Researcher: The target is ATP-dependent Clp protease proteolytic subunit 1.

Target sequence: MSTYTIPNVIAQHPRGGERITDIYSHLLAERIVYLGTPIDSGVANALIAQLLHLESESPDQEINFYINCEGGDLPSMLAVYDTMQHIGAPVHTTCVGQAIAVGAVLLAGGAPGQRAMLPHARVVLHQPAARGQGPIPDLILQADELVRMRSEIEAILSRHTGRSPEQLREDTDRDRVFTATAALEYGLIDTVLSPRG

Starting minibinder: MEFIGETGEYRIYRYEYNGKPVYHFVDKENPKILFLLFEHGQDGNSEIPAGKFDEDGDMTFDDDMADELLEILEAVQ

Predicted structure:
């Protein structure tokens, strides 16, 4: 868990007075969703709530989803991914820093043509992993679940990259690190963002 | 559980799971490391991933090892 204190933003209300909100609430008002932590169920629920809120506010306006994520829980990530695909508002994804494993899936799952990386950001693909203990029948059950999850992730990435599931399986057998240019060539993103100005 | 056979490196057991076999390879030199070889595919197609559990209980896949284990399995019967 991050111990960093979330900064507040002080803004002037048009009718006078000051409003104090945390920075992420302020960004949300601008249709910016920021994923800066690993994904667990709490983070996923918060992201989903933000996506649904923004859709309800403006069902056709793009949502800007920034990703700096070192990994997380696969079912939680899939819930966010499914929400991104379900809502009518297009989700523009941008990797800032890193998008690892489940984070890479969310990045690649952005609206077609609207997936980007900053120039020094990195994407890492690797196979899903699990931890298991107990007698062999319990380990078999756990391994079977991981087999299904691996296939689901490969199918999702195949849809968004145009790579075959077989190639994705080979490429995710071990960790594979992509620079922004390599990720573009691989089909994980559509644009490497230039410095402004 | 059914003992299938043995090589110089492995003892091989068969389990039933959802009506399909799962093969458990016990490494004779390091029995805390084990491999599970699944028959996974559609319409009888065998795409057999190998799940490896290491000494700490971490499970990953080793697709290169899956091919080797499948060849060993075929040789033992």
């Amino acid at each position: 868990m991050s111990t960093y204190t979330i900064p507040n933003v002080i803004a002037q209300h048009p009718r006078g007075g000051e409003r104090i909100t945390d920075i992420y609430s302020h960004l949300l008002a601008e249709r910016i969703v920021y994923l800066g932590t690993p994904i667990d169920s709490g983070v996923a629920n918060a992201l989903i709530a933000q996506l649904l809120h923004l859709e309800s506010e403006s069902p056709d306006q793009e949502i800007n989803f920034y990703i700096n994520c070192e990994g997380g829980d696969l079912p939680s990530m899939l819930a966010v991914y499914d929400t991104m695909q379900h809502i009518g508002a297009p989700v523009h994804t941008t990797c800032v820093g890193q998008a690892i494993a489940v984070g890479a899936v969310l990045l690649a799952g952005g609206a077609p043509g609207q997936r980007a990386m900053l120039p020094h950001a990195r994407v890492v693909l690797h196979q899903p992993a699990a931890r298991g203990q107990g007698p062999i029948p319990d380990l078999i059950l756990q391994a079977d679940e991981l087999v299904r999850m691996r296939s689901e992730i490969e199918a999702i990435l195949s849809r968004h990259t145009g790579r075959s599931p077989e190639q994705l399986r080979e490429d995710t057998d071990r960790d594979r690190v992509f620079t922004a240019t390599a990720a573009l060539e691989y089909g994980l993103i559509d644009t490497v963002l230039s410095p402004r100005g | 559980m059914e003992f299938i056979g043995e090589t110089g490196e492995y003892r091989i057991y068969r389990y039933e799971y959802n009506g399909k076999p799962v093969y458990h390879f016990v490494d004779k030199e390091n029995p805390k490391i084990l491999f599970l070889l699944f028959e996974h595919g559609q319409d009888g197609n065998s795409e057999i991933p190998a799940g490896k559990f290491d000494e700490d209980g971490d499970m990953t896949f080793d697709d290169d090892m899956a091919d080797e284990l499948l060849e060993i399995l075929e040789a033992v019967q």

Every structure, and every gain, loss or tie in binding, is a computational estimate rather than a measurement.

Tell me if the binder swap E47Q compromises binding.

Modeller: No, predicted binding is intact. In this design the binder's E47, on strand 6, only grazes the target's R169, and glutamine does the same. The starting design stays.

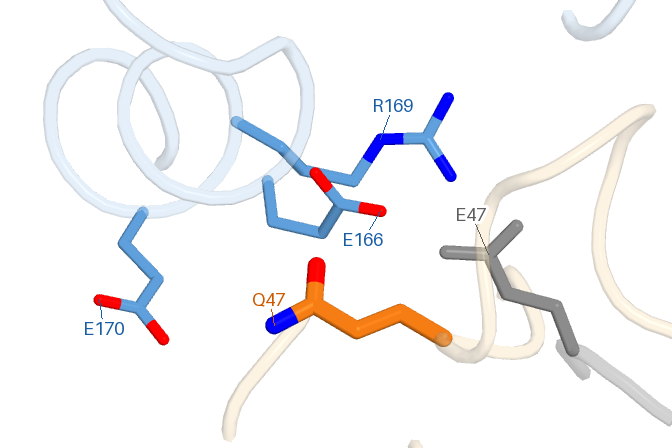
E47Q, with the old side chain in gray, the new one in orange and target residues E166, R169 and E170 in blue. These views use one predicted model apiece and draw its polar contacts as dashes; some don't hold up in repeat predictions, and the text doesn't count them.

Researcher: Does F61Q increase binding, decrease it or leave it unchanged?

Modeller: It decreases predicted binding sharply. The binder's F61, on strand 8, rests against target residues Q127, L146, V147 and R150, and its backbone hydrogen-bonds to Q127. With glutamine, no reliable bound structure emerges, which suggests that this design depends on the ring's broad hydrophobic contact.

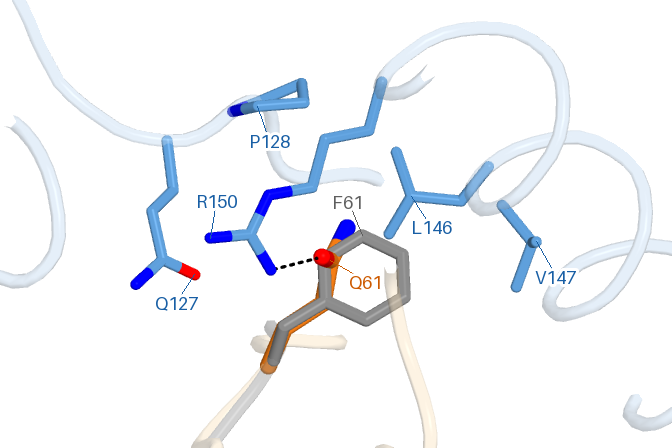
F61Q beside target residues Q127, P128, L146, V147 and R150.

Researcher: Would F38N make a stronger or a weaker candidate?

Modeller: Much weaker, by prediction. F38 reaches from a binder loop to I140, A143 and D144 on a target helix. The asparagine candidate has no dependable placement, perhaps because a small polar side chain covers that partly nonpolar patch poorly.

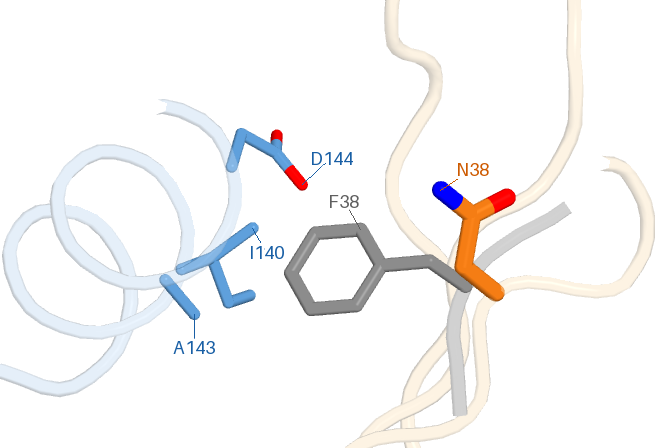
F38N with target residues I140, A143 and D144.

Researcher: D63L: good or bad for binding?

Modeller: Bad; predicted binding drops steeply. D63, on the binder's helix, forms a salt bridge with the target's R150 and touches R169, though it also lies near the like-charged D173. With leucine the complex becomes uncertain, so the salt bridge probably outweighs that repulsion.

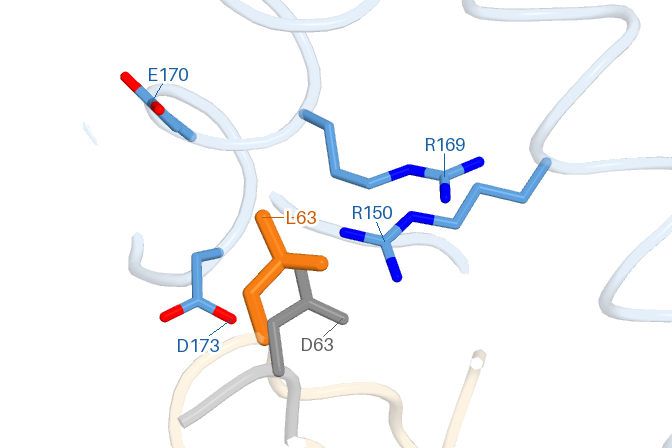
D63L among target residues R150, R169, E170 and D173.

Researcher: Tell me whether G51V compromises binding.

Modeller: It doesn't; it greatly strengthens predicted binding. Glycine on binder strand 7 makes no lasting contact, whereas valine reaches the target's A143, plausibly filling a hydrophobic gap. The binder's H40 also gains a hydrogen bond to target D144, and its M59 settles against target A130 and Q142. G51V is carried forward as the best design so far.

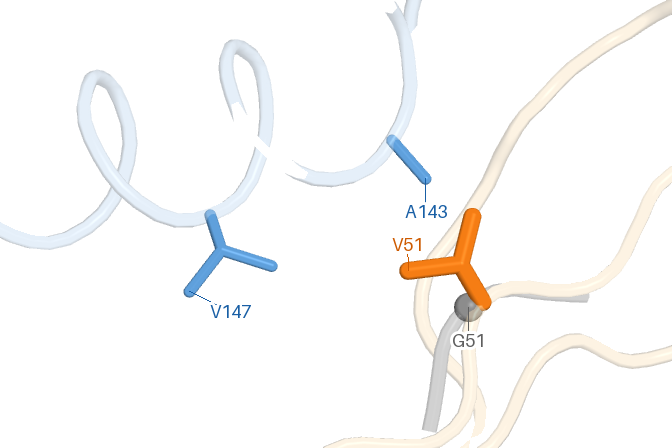
G51V with target residues A143 and V147.

Researcher: Classify the effect of adding P49A: increased, decreased or unchanged binding?

Modeller: Essentially unchanged in the prediction. Proline and alanine in this binder loop both touch the target's V147, so the ring seems dispensable. The swap is not kept.

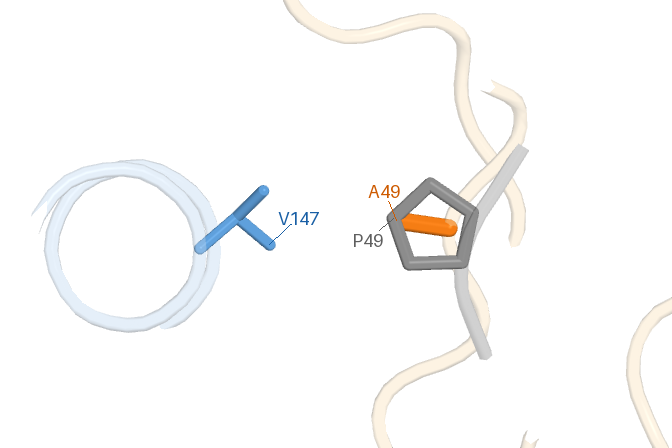
P49A next to target residue V147.

Researcher: With V51 in place, would F61Q make a stronger or a weaker candidate?

Modeller: Neither; it is predicted to be about equivalent. Glutamine gives up the ring's contacts with target P128 and L146, but still meets V147 and R150, and its backbone hydrogen-bonds to Q127. The binder's T60 picks up target A129, while its H40 lets go of D144 and V147. The same swap is very costly without V51, so the valine apparently steadies the interface enough to absorb it. F61 stays.

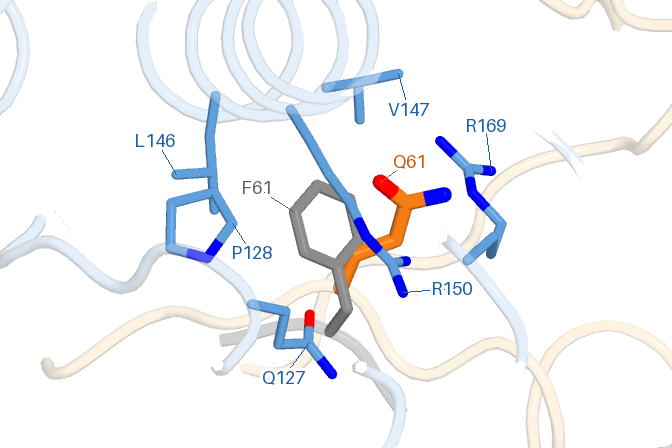
F61Q with target residues Q127, P128, L146, V147, R150 and R169.

Researcher: And F61D, good or bad for binding?

Modeller: Bad; computed binding falls far below the best design so far. Aspartate forms a salt bridge with target R150 and a backbone hydrogen bond to Q127, but loses P128, L146 and V147. The binder's H40 again releases target D144 and V147, and its D56 loses a backbone hydrogen bond to target R131. Glutamine still reaches V147, so a shorter, charged side chain may suit this nonpolar patch less well.

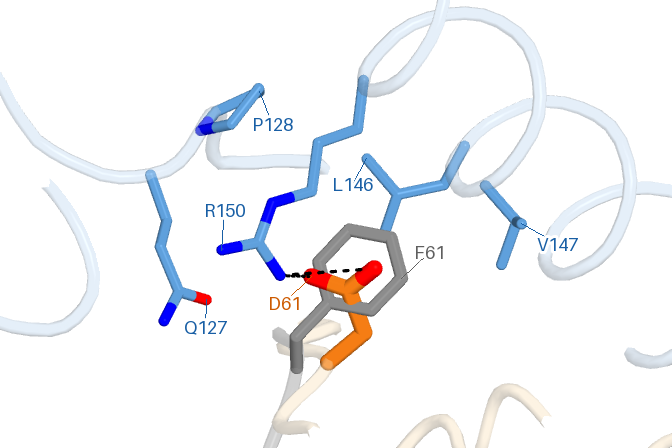
F61D beside target residues Q127, P128, L146, V147 and R150.

Researcher: Does Y17H compromise binding?

Modeller: No, modelled binding holds. Like tyrosine, histidine on binder strand 2 touches target I140 and hydrogen-bonds to D144. Contact with target L141 goes, as do the binder H40's links to D144 and V147, at no evident cost. Y17 is retained.

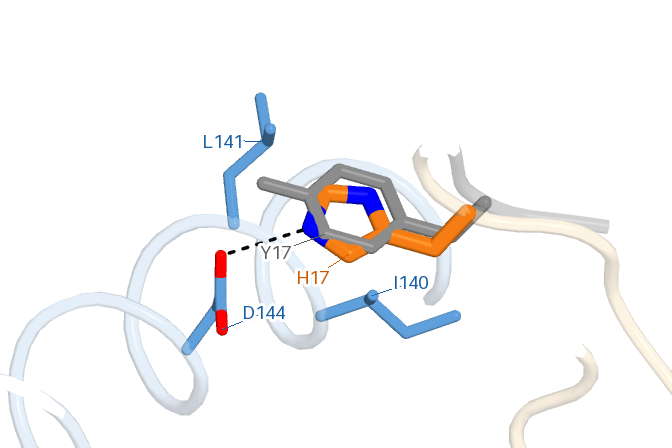
Y17H with target residues I140, L141 and D144.

Researcher: Is binding increased, decreased or unchanged with G41E?

Modeller: Increased, according to the prediction. Neither glycine nor glutamate at this spot on binder strand 5 holds a contact with the target. However, the neighbouring binder residue Q42 now lies against target R148 and hydrogen-bonds to its backbone. The benefit may be indirect, with the loss of a flexible glycine steadying the strand. G51V/G41E becomes the best design so far.

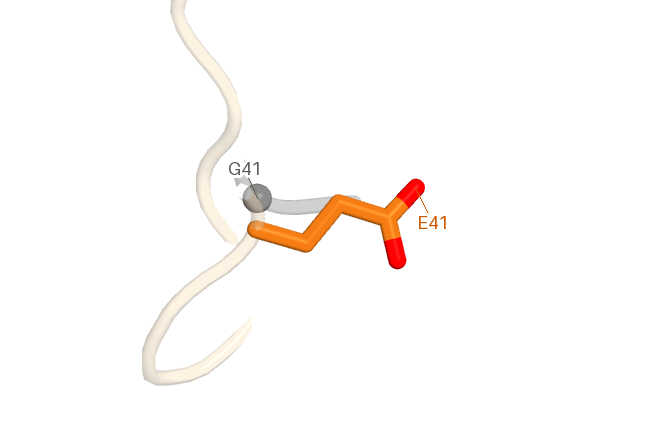
G41E, with no target residue near enough to be drawn.

Researcher: Would adding E47R make a stronger or a weaker candidate?

Modeller: Weaker, the prediction suggests. In the current design, unlike the starting one, the binder's E47 forms salt bridges with target R150 and R169. Arginine makes no lasting contact, as might be expected of a positive charge facing others. The binder's H40 loses target V147 and R148, and its Q42 loses the hydrogen bond to R148. New contacts from binder F38 to target I140 and binder M59 to target R131 do not compensate.

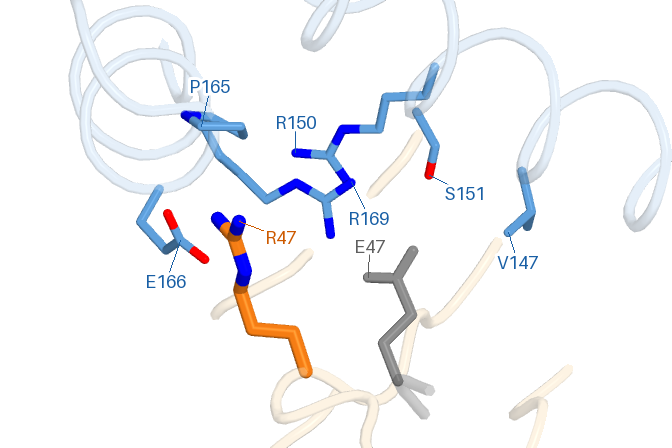
E47R with nearby target residues, including R150, E166 and R169.

Researcher: D58E: good or bad for binding?

Modeller: Neither, really; predicted binding holds steady. On binder strand 8, the swap trades a salt bridge with target R131 for contact with A129. The binder's F61 regains target Q127, and its D64 is no longer close to the like-charged target D173. These shifts may cancel out, and D58 stays.

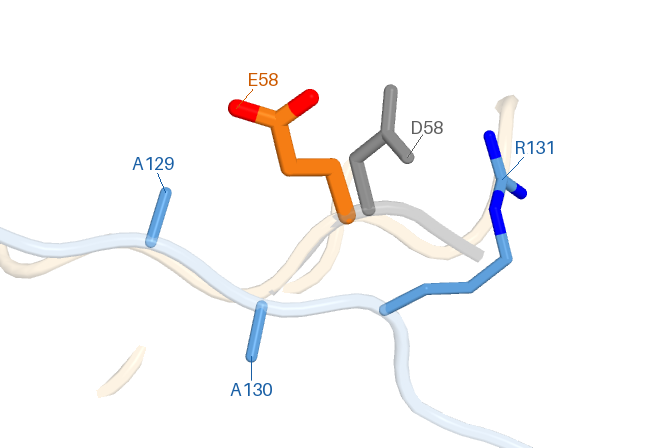
D58E alongside target residues A129, A130 and R131.

Researcher: Tell me if L34M compromises binding.

Modeller: No, binding is expected to stay about level. Leucine on binder strand 4 only brushes target I136 and L139, while methionine sits against I136. The binder's F61 gains target Q127, but its L36 loses target L139 and its F53 loses target A143. The contacts seem merely redistributed, and the swap is not kept.

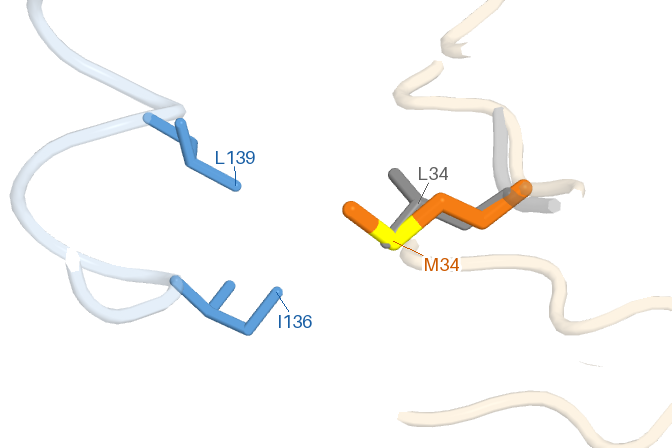
L34M with target residues I136 and L139.

Researcher: Classify Y17H on top of G51V/G41E: increased, decreased or unchanged binding?

Modeller: Again about unchanged, as computed. Histidine keeps the hydrogen bond to target D144 and here touches both I140 and L141. Either polar aromatic ring appears to serve, and Y17 remains.

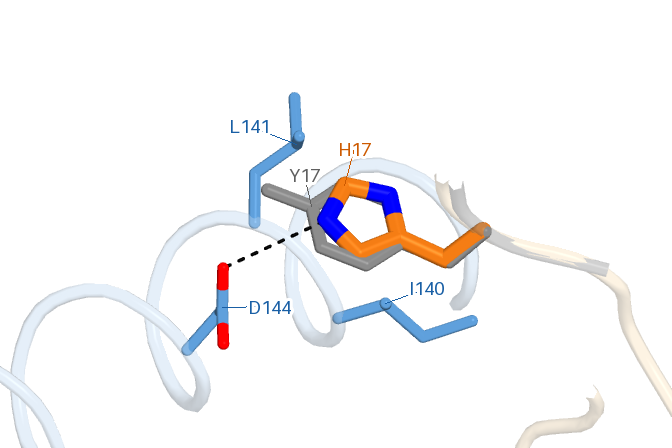
Y17H beside target residues I140, L141 and D144.

Researcher: Would E47N make a stronger or a weaker candidate?

Modeller: Weaker, by prediction. Asparagine forfeits the salt bridges to target R150 and R169 and only skims R169. The binder's H40 and Q42 both lose target R148, although its N45 gains target E166. Since neutral and positive replacements both hurt here, the negative charge probably matters once those bridges form. That also fits E47Q being harmless in the starting design, which lacks them.

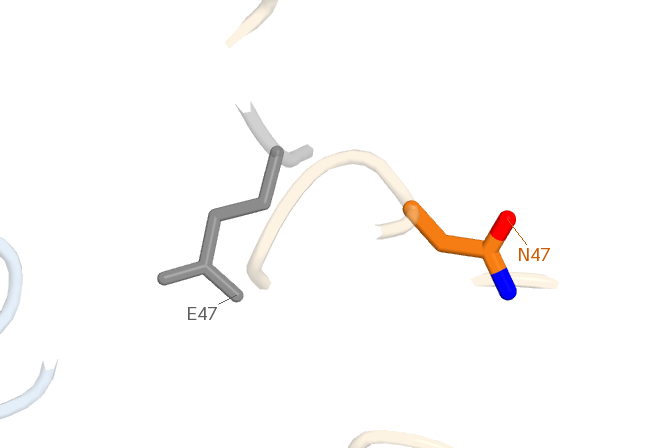
E47N, with the old binder overlaid on the new pose and no target residue near enough to be drawn.

Researcher: Which design is best overall?

Modeller: G51V/G41E, which is predicted to bind far better than the start and has a confidently modelled interface.

Its sequence: MEFIGETGEYRIYRYEYNGKPVYHFVDKENPKILFLLFEHEQDGNSEIPAVKFDEDGDMTFDDDMADELLEILEAVQ

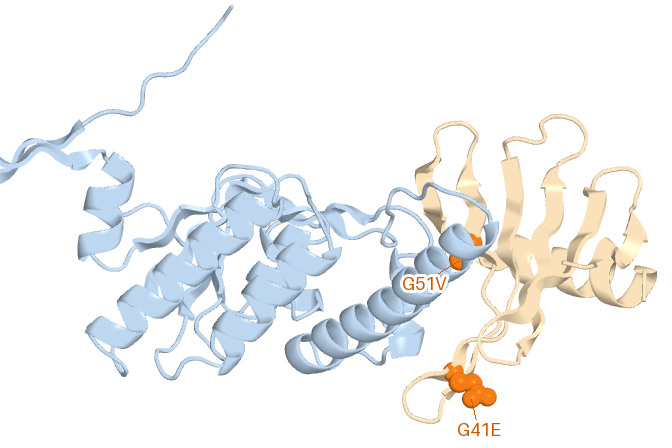
The whole final complex, with the target in pale blue, the binder in pale orange and the G51V/G41E side chains as orange spheres.

Researcher: What does this target want from a binder?

Modeller: The predictions favor hydrophobic cover over the target's helical face from I136 to V147. Binder residues Y15, Y17, V22, H24, L36, F38, P49, F53, M59 and F61 supply it, along with a valine at 51 to reach target A143. Binder position 17 accepts tyrosine or histidine, both hydrogen-bonding to target D144, and 49 accepts proline or alanine.

Around that core, they favor matched polar contacts. The backbones of binder G57 and M59 pair with target G132 and A130. Acidic binder residues at 47 and 63 meet target R150, with 47 also reaching R169. The binder's H40 and Q42 hydrogen-bond to target D144 and R148 respectively, the latter seemingly helped by glutamate at binder position 41.

They argue against asparagine at binder position 38 and leucine at 63, at least in the starting design, and against arginine or asparagine at 47 once its salt bridges form. At 61 phenylalanine is the safest choice: glutamine is tolerated only with V51 present, and aspartate fares badly even though it adds a salt bridge.